Substitutions in a minibinder against a Silvibacterium Hpt domain-containing protein

Target sequence: MTDPTAQEKIAQALRGIWISSRATLEERISVLTQAGQALAAGTLDDSLRQQAESAAHKLAGVLGTFGMPRGSALASQLEQALGNEKSNDRHAEVQQWLVELREEMAAQDRRCA

Starting minibinder: QLSASSLTPEEGERRRRLLERLLYRAIVRFEARGGSEEEVERALRRIAEIAVEAIENDNYGAVYALQ

A model of the two together, with the target as the first chain:
């Protein structure tokens, strides 16, 4: 049985880590945004693809630990589409997933404010 | 590395529960030693930072070492 005060302390610690991590998370989303733009333009090279795959992989893991299963799933979808699947036909899906991912980030920002 | 293809809702929840367990045990330890509320909060922040970084780098050995 977990003490309600302990649950509050845990939640506060996780909110604090979210706030302190936010700049790093935004940098990773920016890499994904750049990769998505390059995908749409037909200019996505292997270097940016690898950076995007790595950024998406890390986001998927971290967002899961922050209790954001939808955000984690979106990051996993972006990893697959940008990293291991070389198809320009997916640029519309990638753009939609990035919009939804940013919405998940904004919702979490509000919860931690 | 296979973690991205294996990350399911169940694995995400398992990682969250592990982190919560680590933080709860830290609360118990620091309060038993007479730690102030502020000292406990600082300790939780540090433990959570280490755990999140370890999970981000797929280093679960480091996560278990915090226990």
């Amino acid at each position: 049985m977990t003490d309600p005060t302990a649950q509050e302390k845990i939640a506060q610690a996780l909110r604090g880590i979210w706030i302190s991590s936010r700049a790093t998370l935004e940098e990773r989303i920016s890499v994904l945004t750049q990769a998505g733009q390059a995908l749409a333009a037909g200019t996505l090279d292997d270097s940016l693809r690898q950076q995007a795959e790595s950024a998406a992989h890390k986001l998927a893991g971290v967002l899961g630990t922050f209790g954001m299963p939808r955000g984690s799933a979106l990051a996993s979808q972006l990893e697959q589409a940008l990293g291991n699947e070389k198809s320009n036909d997916r640029h519309a899906e990638v753009q939609q997933w990035l919009v939804e991912l940013r919405e998940e980030m904004a919702a979490q920002d509000r919860r931690c404010a | 590395q296979l973690s991205a293809s294996s990350l399911t809702p169940e694995e995400g929840e398992r990682r969250r529960r592990l982190l919560e367990r680590l933080l709860y045990r830290a609360i118990v330890r620091f309060e038993a030693r007479g730690g102030s509320e502020e000292e406990v909060e600082r300790a939780l922040r540090r433990i959570a930072e280490i755990a999140v970084e370890a999970i981000e780098n797929d280093n679960y050995g480091a996560v278990y070492a915090l226990q």

The site is mostly helical. One stretch of the target presents hydrophobic Ile10, Leu14 and Ile17 alongside Lys9; another presents His57, Lys58, Val62, Thr65 and Phe66. The binder meets them mainly with its first two helices. Every structure and binding outcome here comes from computation, not experiment. Each mutant is compared with the parent, the best design so far, and substitutions are always in the binder.

1. Q: What do Gln1→Ser, at the N-terminus, and Gly61→Arg, in helix 3, do together? A: Predicted binding is essentially unchanged, so the parent stays. Neither position holds a steady contact with the target before or after, which may explain why even a large, charged arginine makes little difference.

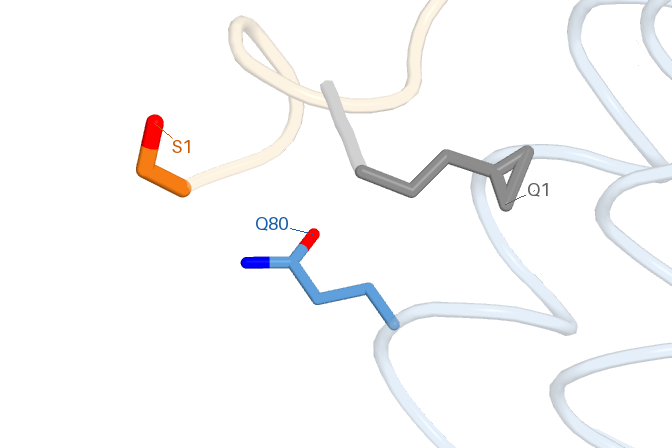
Gln1→Ser near target Gln80, with the old binder overlaid on the new pose; in close-ups the old side chain is gray, the new one orange and target residues blue. Throughout, dashed lines are the polar contacts of just the one model drawn; some don't hold up in repeat predictions, and the text doesn't count them.

2. Q: What happens with Leu23→Glu in helix 1? A: Predicted binding is far weaker, and the substitution is dropped. Leucine rests against target Ile10 and Leu14, whereas the mutant cannot be placed reliably. The likely cause is the cost of stripping water from a carboxylate beside hydrocarbon side chains that cannot compensate for it.

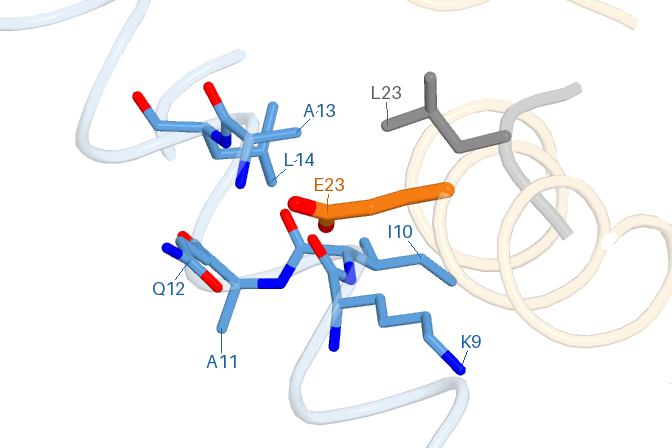
Leu23→Glu, overlaid on the earlier pose, beside target Ile10, Ala13 and Leu14.

3. Q: How does Leu23→Asp fare with Ala48→Lys in helix 2? A: The pair is predicted to impair binding severely and is discarded. Charges replace nonpolar groups facing target Ile10, Leu14 and Ile17, and no dependable pose emerges. Given the glutamate result, aspartate alone might suffice, so the lysine cannot be judged separately.

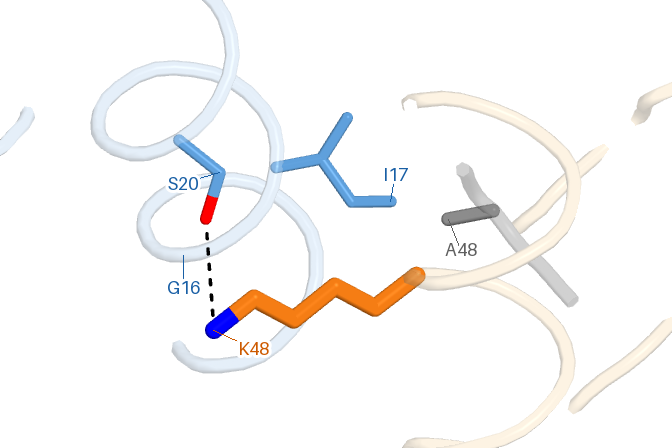
Ala48→Lys beside target Gly16, Ile17 and Ser20.

4. Q: Does Glu53→Gln, removing a charge from helix 2, matter? A: Predicted binding hardly moves, and the parent is retained. Neither side chain steadily engages the target. Elsewhere, binder Leu44 loses contact with target Ala13, at no evident cost.

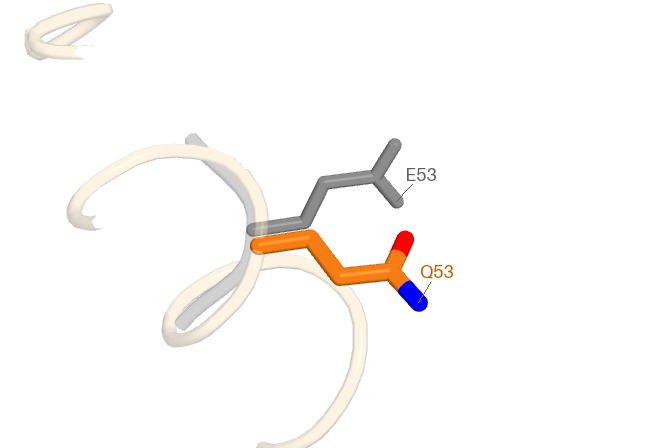
Glu53→Gln, with no target residue close enough to draw.

5. Q: What follows from Asn57→Gln at the end of helix 2? A: Predicted binding stays level, and the parent stands. Asparagine only grazes target Lys58, and the longer amide makes no lasting contact, so there seems to be little to lose.

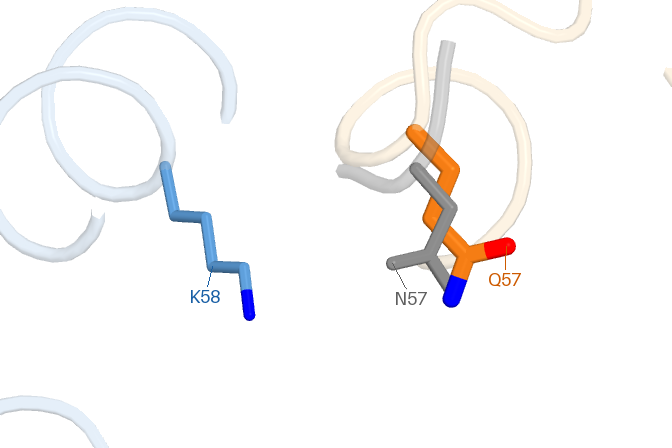
Asn57→Gln near target Lys58.

6. Q: What does Arg45→Lys do in helix 2? A: It leaves predicted binding about the same and is not adopted. Arginine lies against target Gly16 and Ile17, while lysine merely brushes Ile17, and binder Leu44 again loses target Ala13. These contacts appear dispensable.

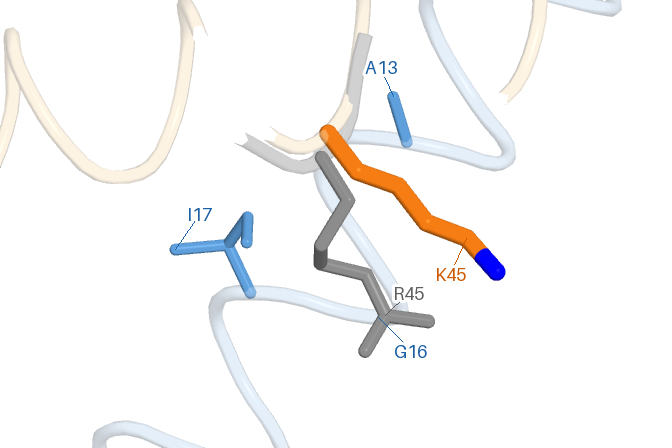
Arg45→Lys beside target Ala13, Gly16 and Ile17.

7. Q: What about Arg16→Pro with Glu20→Asp, both in helix 1? A: Predicted binding is weaker, so neither is kept. Arginine leans on target Leu14 and hydrogen-bonds to the backbone of Thr65 and Phe66; proline only skims Gly64. Position 20 loses its faint contact with target Ile10, and the pose shifts. Lost hydrogen bonds and proline's strain on the helix are plausible causes, though aspartate may contribute.

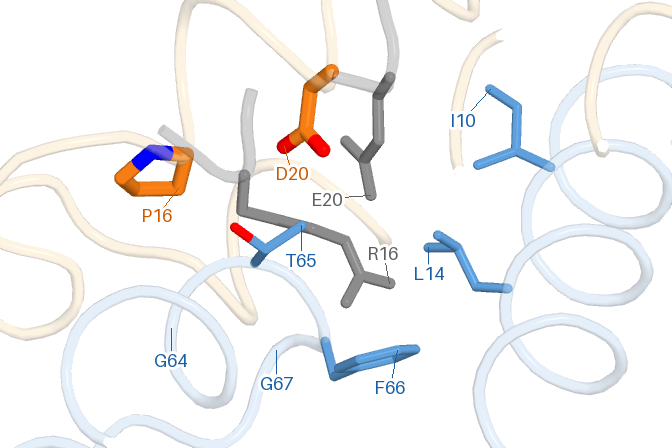
Arg16→Pro and Glu20→Asp with target Ile10, Leu14 and Gly64 through Gly67.

8. Q: How does the shorter side chain of Asn57→Ser compare? A: There is no appreciable change in predicted binding, and the parent remains. Like glutamine, serine gives up the marginal contact with target Lys58, suggesting that this position contributes little.

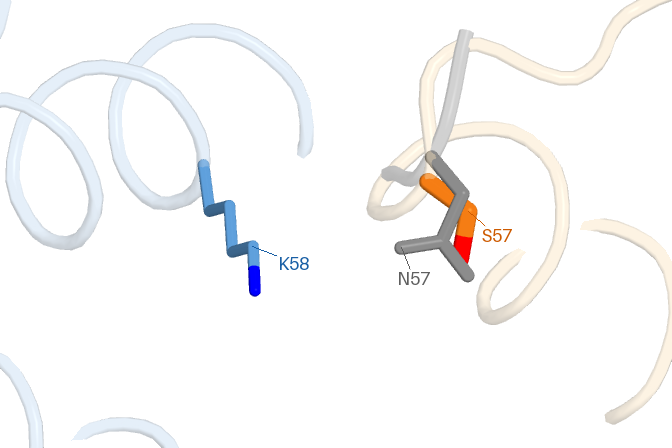
Asn57→Ser near target Lys58.

9. Q: What comes of Ser3→Ile, in the N-terminal loop, with Leu19→Pro, in helix 1? A: Predicted binding is much weaker, and both are dropped. In the parent, serine hydrogen-bonds to target His57 and leucine sits against Leu14; the mutant has no trustworthy pose. Isoleucine lacks the hydroxyl, and proline can kink a helix, so either could be responsible.

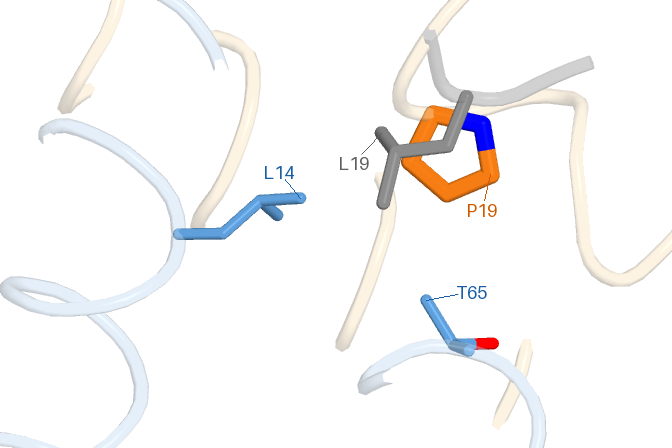
Leu19→Pro beside target Leu14 and Thr65.

10. Q: What is the effect of Ile27→Gln, in helix 1, with Ala48→Ile? A: Together they are predicted to impair binding greatly, and the parent stays. Binder Ile27 nestles among target Ala6, Lys9 and Ile10, and Ala48 meets Ile17. The mutant's placement is uncertain. Glutamine may be too polar for that surface, or branched isoleucine may crowd Ile17; this pair cannot tell us which.

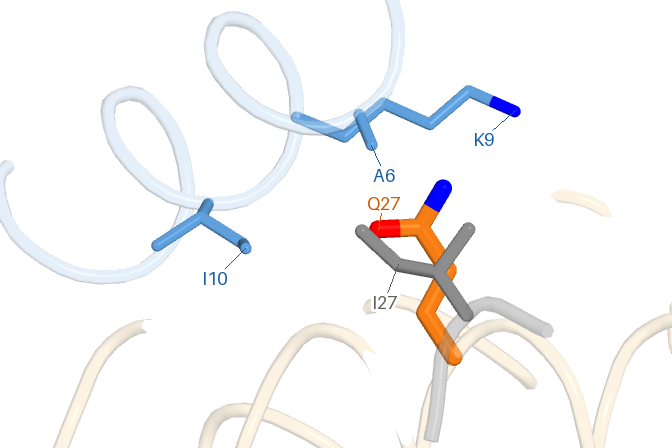
Ile27→Gln beside target Ala6, Lys9 and Ile10.

11. Q: What happens when Gln1→Ser accompanies Leu23→Ala? A: Predicted binding is far stronger, and this mutant becomes the parent. Ser1 still has no steady partner. Ala23 keeps target Ile10 but releases Leu14, and the pose shifts. Binder Thr8 now meets target Ala60, Arg16 meets Gly67, and the Gly12 backbone hydrogen-bonds to Thr65. Meanwhile, binder Glu31 loses its salt bridge to target Lys9, and Leu44 leaves Lys9 and Ala13. A smaller, still nonpolar residue may let the binder reseat, although alanine is not tested alone.

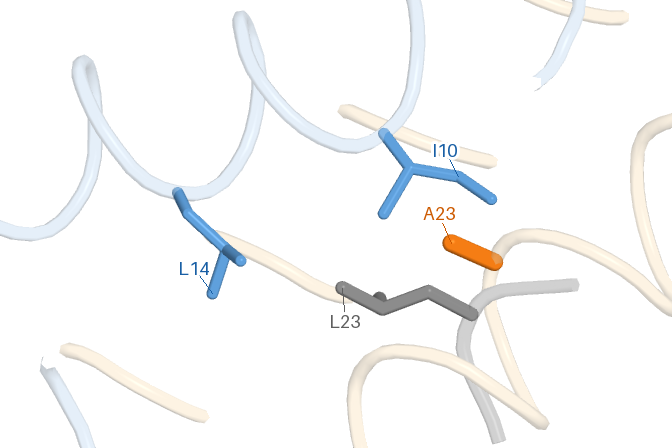
Leu23→Ala beside target Ile10 and Leu14.

12. Q: What does Ala62→Pro do in helix 3? A: It is predicted to improve binding and is carried forward. Neither residue makes steady contact with the target, and binder Arg16 loses target Gly67, so the contacts do not explain the gain. Proline might act indirectly by restricting the backbone near the start of this helix.

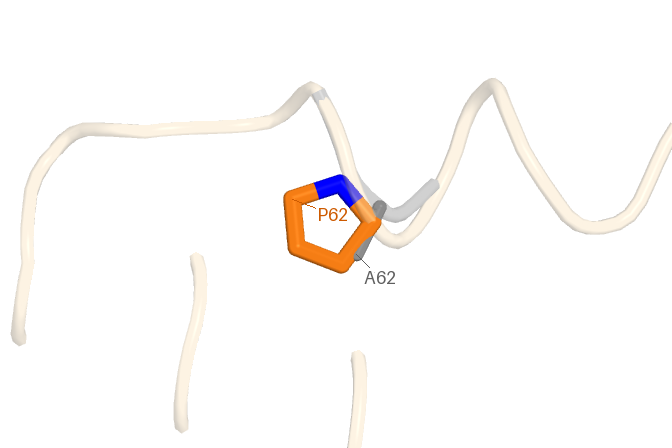
Ala62→Pro, with no target residue within drawing range.

13. Q: How do Leu44→Phe, in helix 2, and Tyr60→His, in helix 3, fare? A: Predicted binding is sharply weaker, and the pair is set aside. The original residues only brush target Lys9 and Val62, respectively, yet the mutant yields no reliable pose. Such light contacts do not account for the loss; crowding by phenylalanine or a disturbed binder fold is possible.

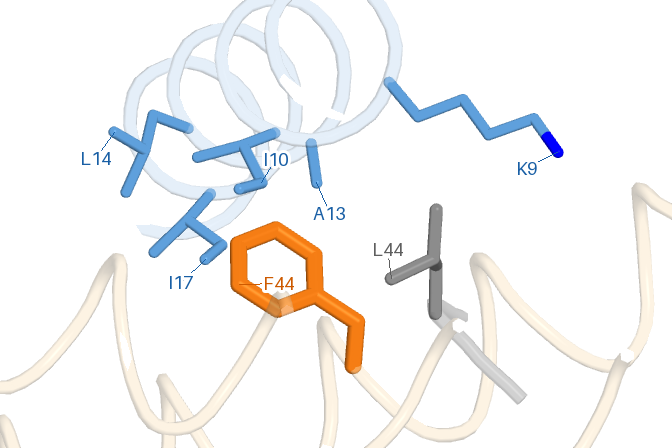
Leu44→Phe with target Lys9, Ile10, Ala13, Leu14 and Ile17.

14. Q: What results from Arg15→His, in helix 1, with Ala48→Met? A: Predicted binding is comparable, so the parent is kept. Arginine grazes target Gly61 and Thr65, whereas histidine rests on Thr65 and hydrogen-bonds to it. Flexible methionine extends position 48's reach from target Ile17 to Ala13 and Gly16, and binder Pro9 gains target Ala60. Additional contacts need not mean stronger predicted binding.

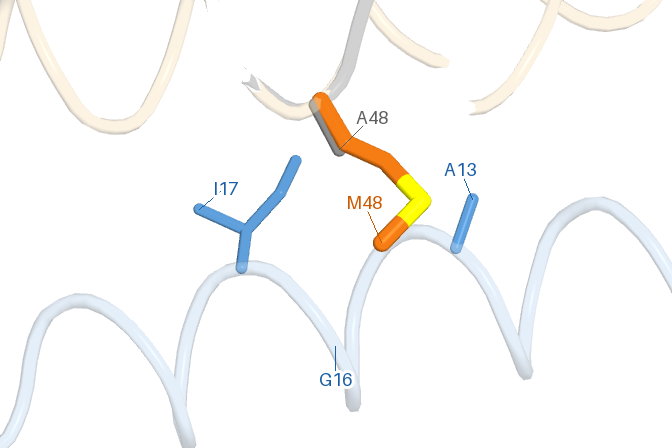
Ala48→Met beside target Ala13, Gly16 and Ile17.

15. Q: What do Arg15→Phe and the reversion Ala23→Leu do together? A: They are predicted to improve binding, giving a new parent. Phenylalanine settles against target Thr65, which arginine only grazes, and leucine covers Ala13 and Leu14 as well as Ile10. Binder Pro9, Glu13 and Val40 gain target Ala60, Gly64 and Lys9, respectively, while Glu20 loses Leu14. More nonpolar burial may help, but neither substitution is isolated. Leucine's return also cautions against concluding that position 23 must be small.

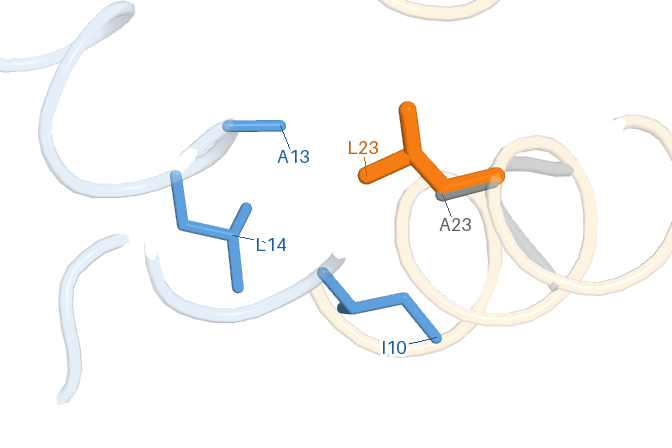
Ala23→Leu beside target Ile10, Ala13 and Leu14.

16. Q: What about Glu13→His, in helix 1, with Glu37→Asp, in helix 2? A: Predicted binding is much the same, and neither is adopted. Position 13's contact with target Gly64 fades to a light touch on Gly64 and Thr65. The shorter aspartate gives up Glu37's salt bridge to target Lys9, and binder Val40 also leaves that lysine. Binder Glu31 forms a salt bridge to it instead, perhaps compensating.

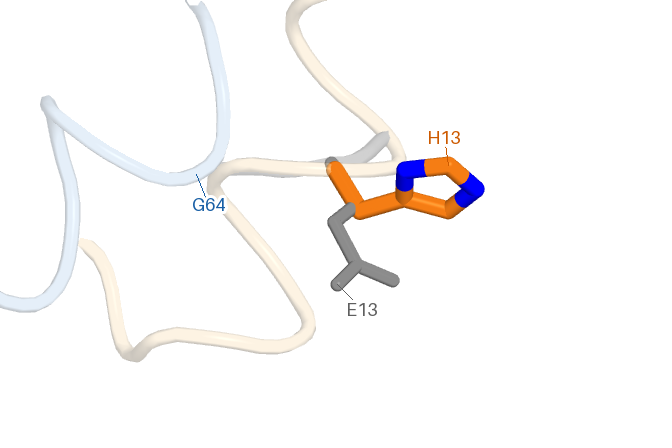
Glu13→His beside target Gly64.

The best design overall is mutant 15, carrying Gln1→Ser, Arg15→Phe and Ala62→Pro, with Leu23 restored. Its predicted binding is far stronger than the starting design's, and its interface is modelled with confidence.

Final sequence: SLSASSLTPEEGERFRRLLERLLYRAIVRFEARGGSEEEVERALRRIAEIAVEAIENDNYGPVYALQ

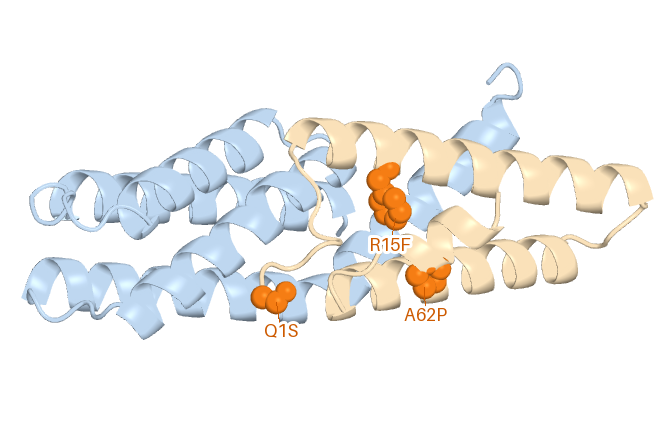
The final complex, with the target pale blue, the binder pale orange and side chains that differ from the start as orange spheres.

What does this target want from a binder? The predictions favor nonpolar cover for target Ile10, Leu14 and Ile17, supplied by binder Leu19, Leu23, Ile27, Ala48, Ala51 and Val52, with Ile55 reaching target Val62 and Phe66. Alanine and leucine both serve at position 23, and methionine appears tolerated at 48. Around target Thr65, the favored design uses hydrogen bonds from the Gly12 backbone and Arg16, plus the ring of Phe15. An acidic partner for target Lys9, at binder position 37 or 31, appears compatible rather than essential.

The predictions argue most clearly against an acidic residue at binder position 23. Paired substitutions also counsel caution with proline at 16 or 19, a polar residue at 27, and Phe44 combined with His60. Binder positions 45, 53 and 57 accept the conservative changes tried, while proline at 62 is favored despite lying outside the contact surface.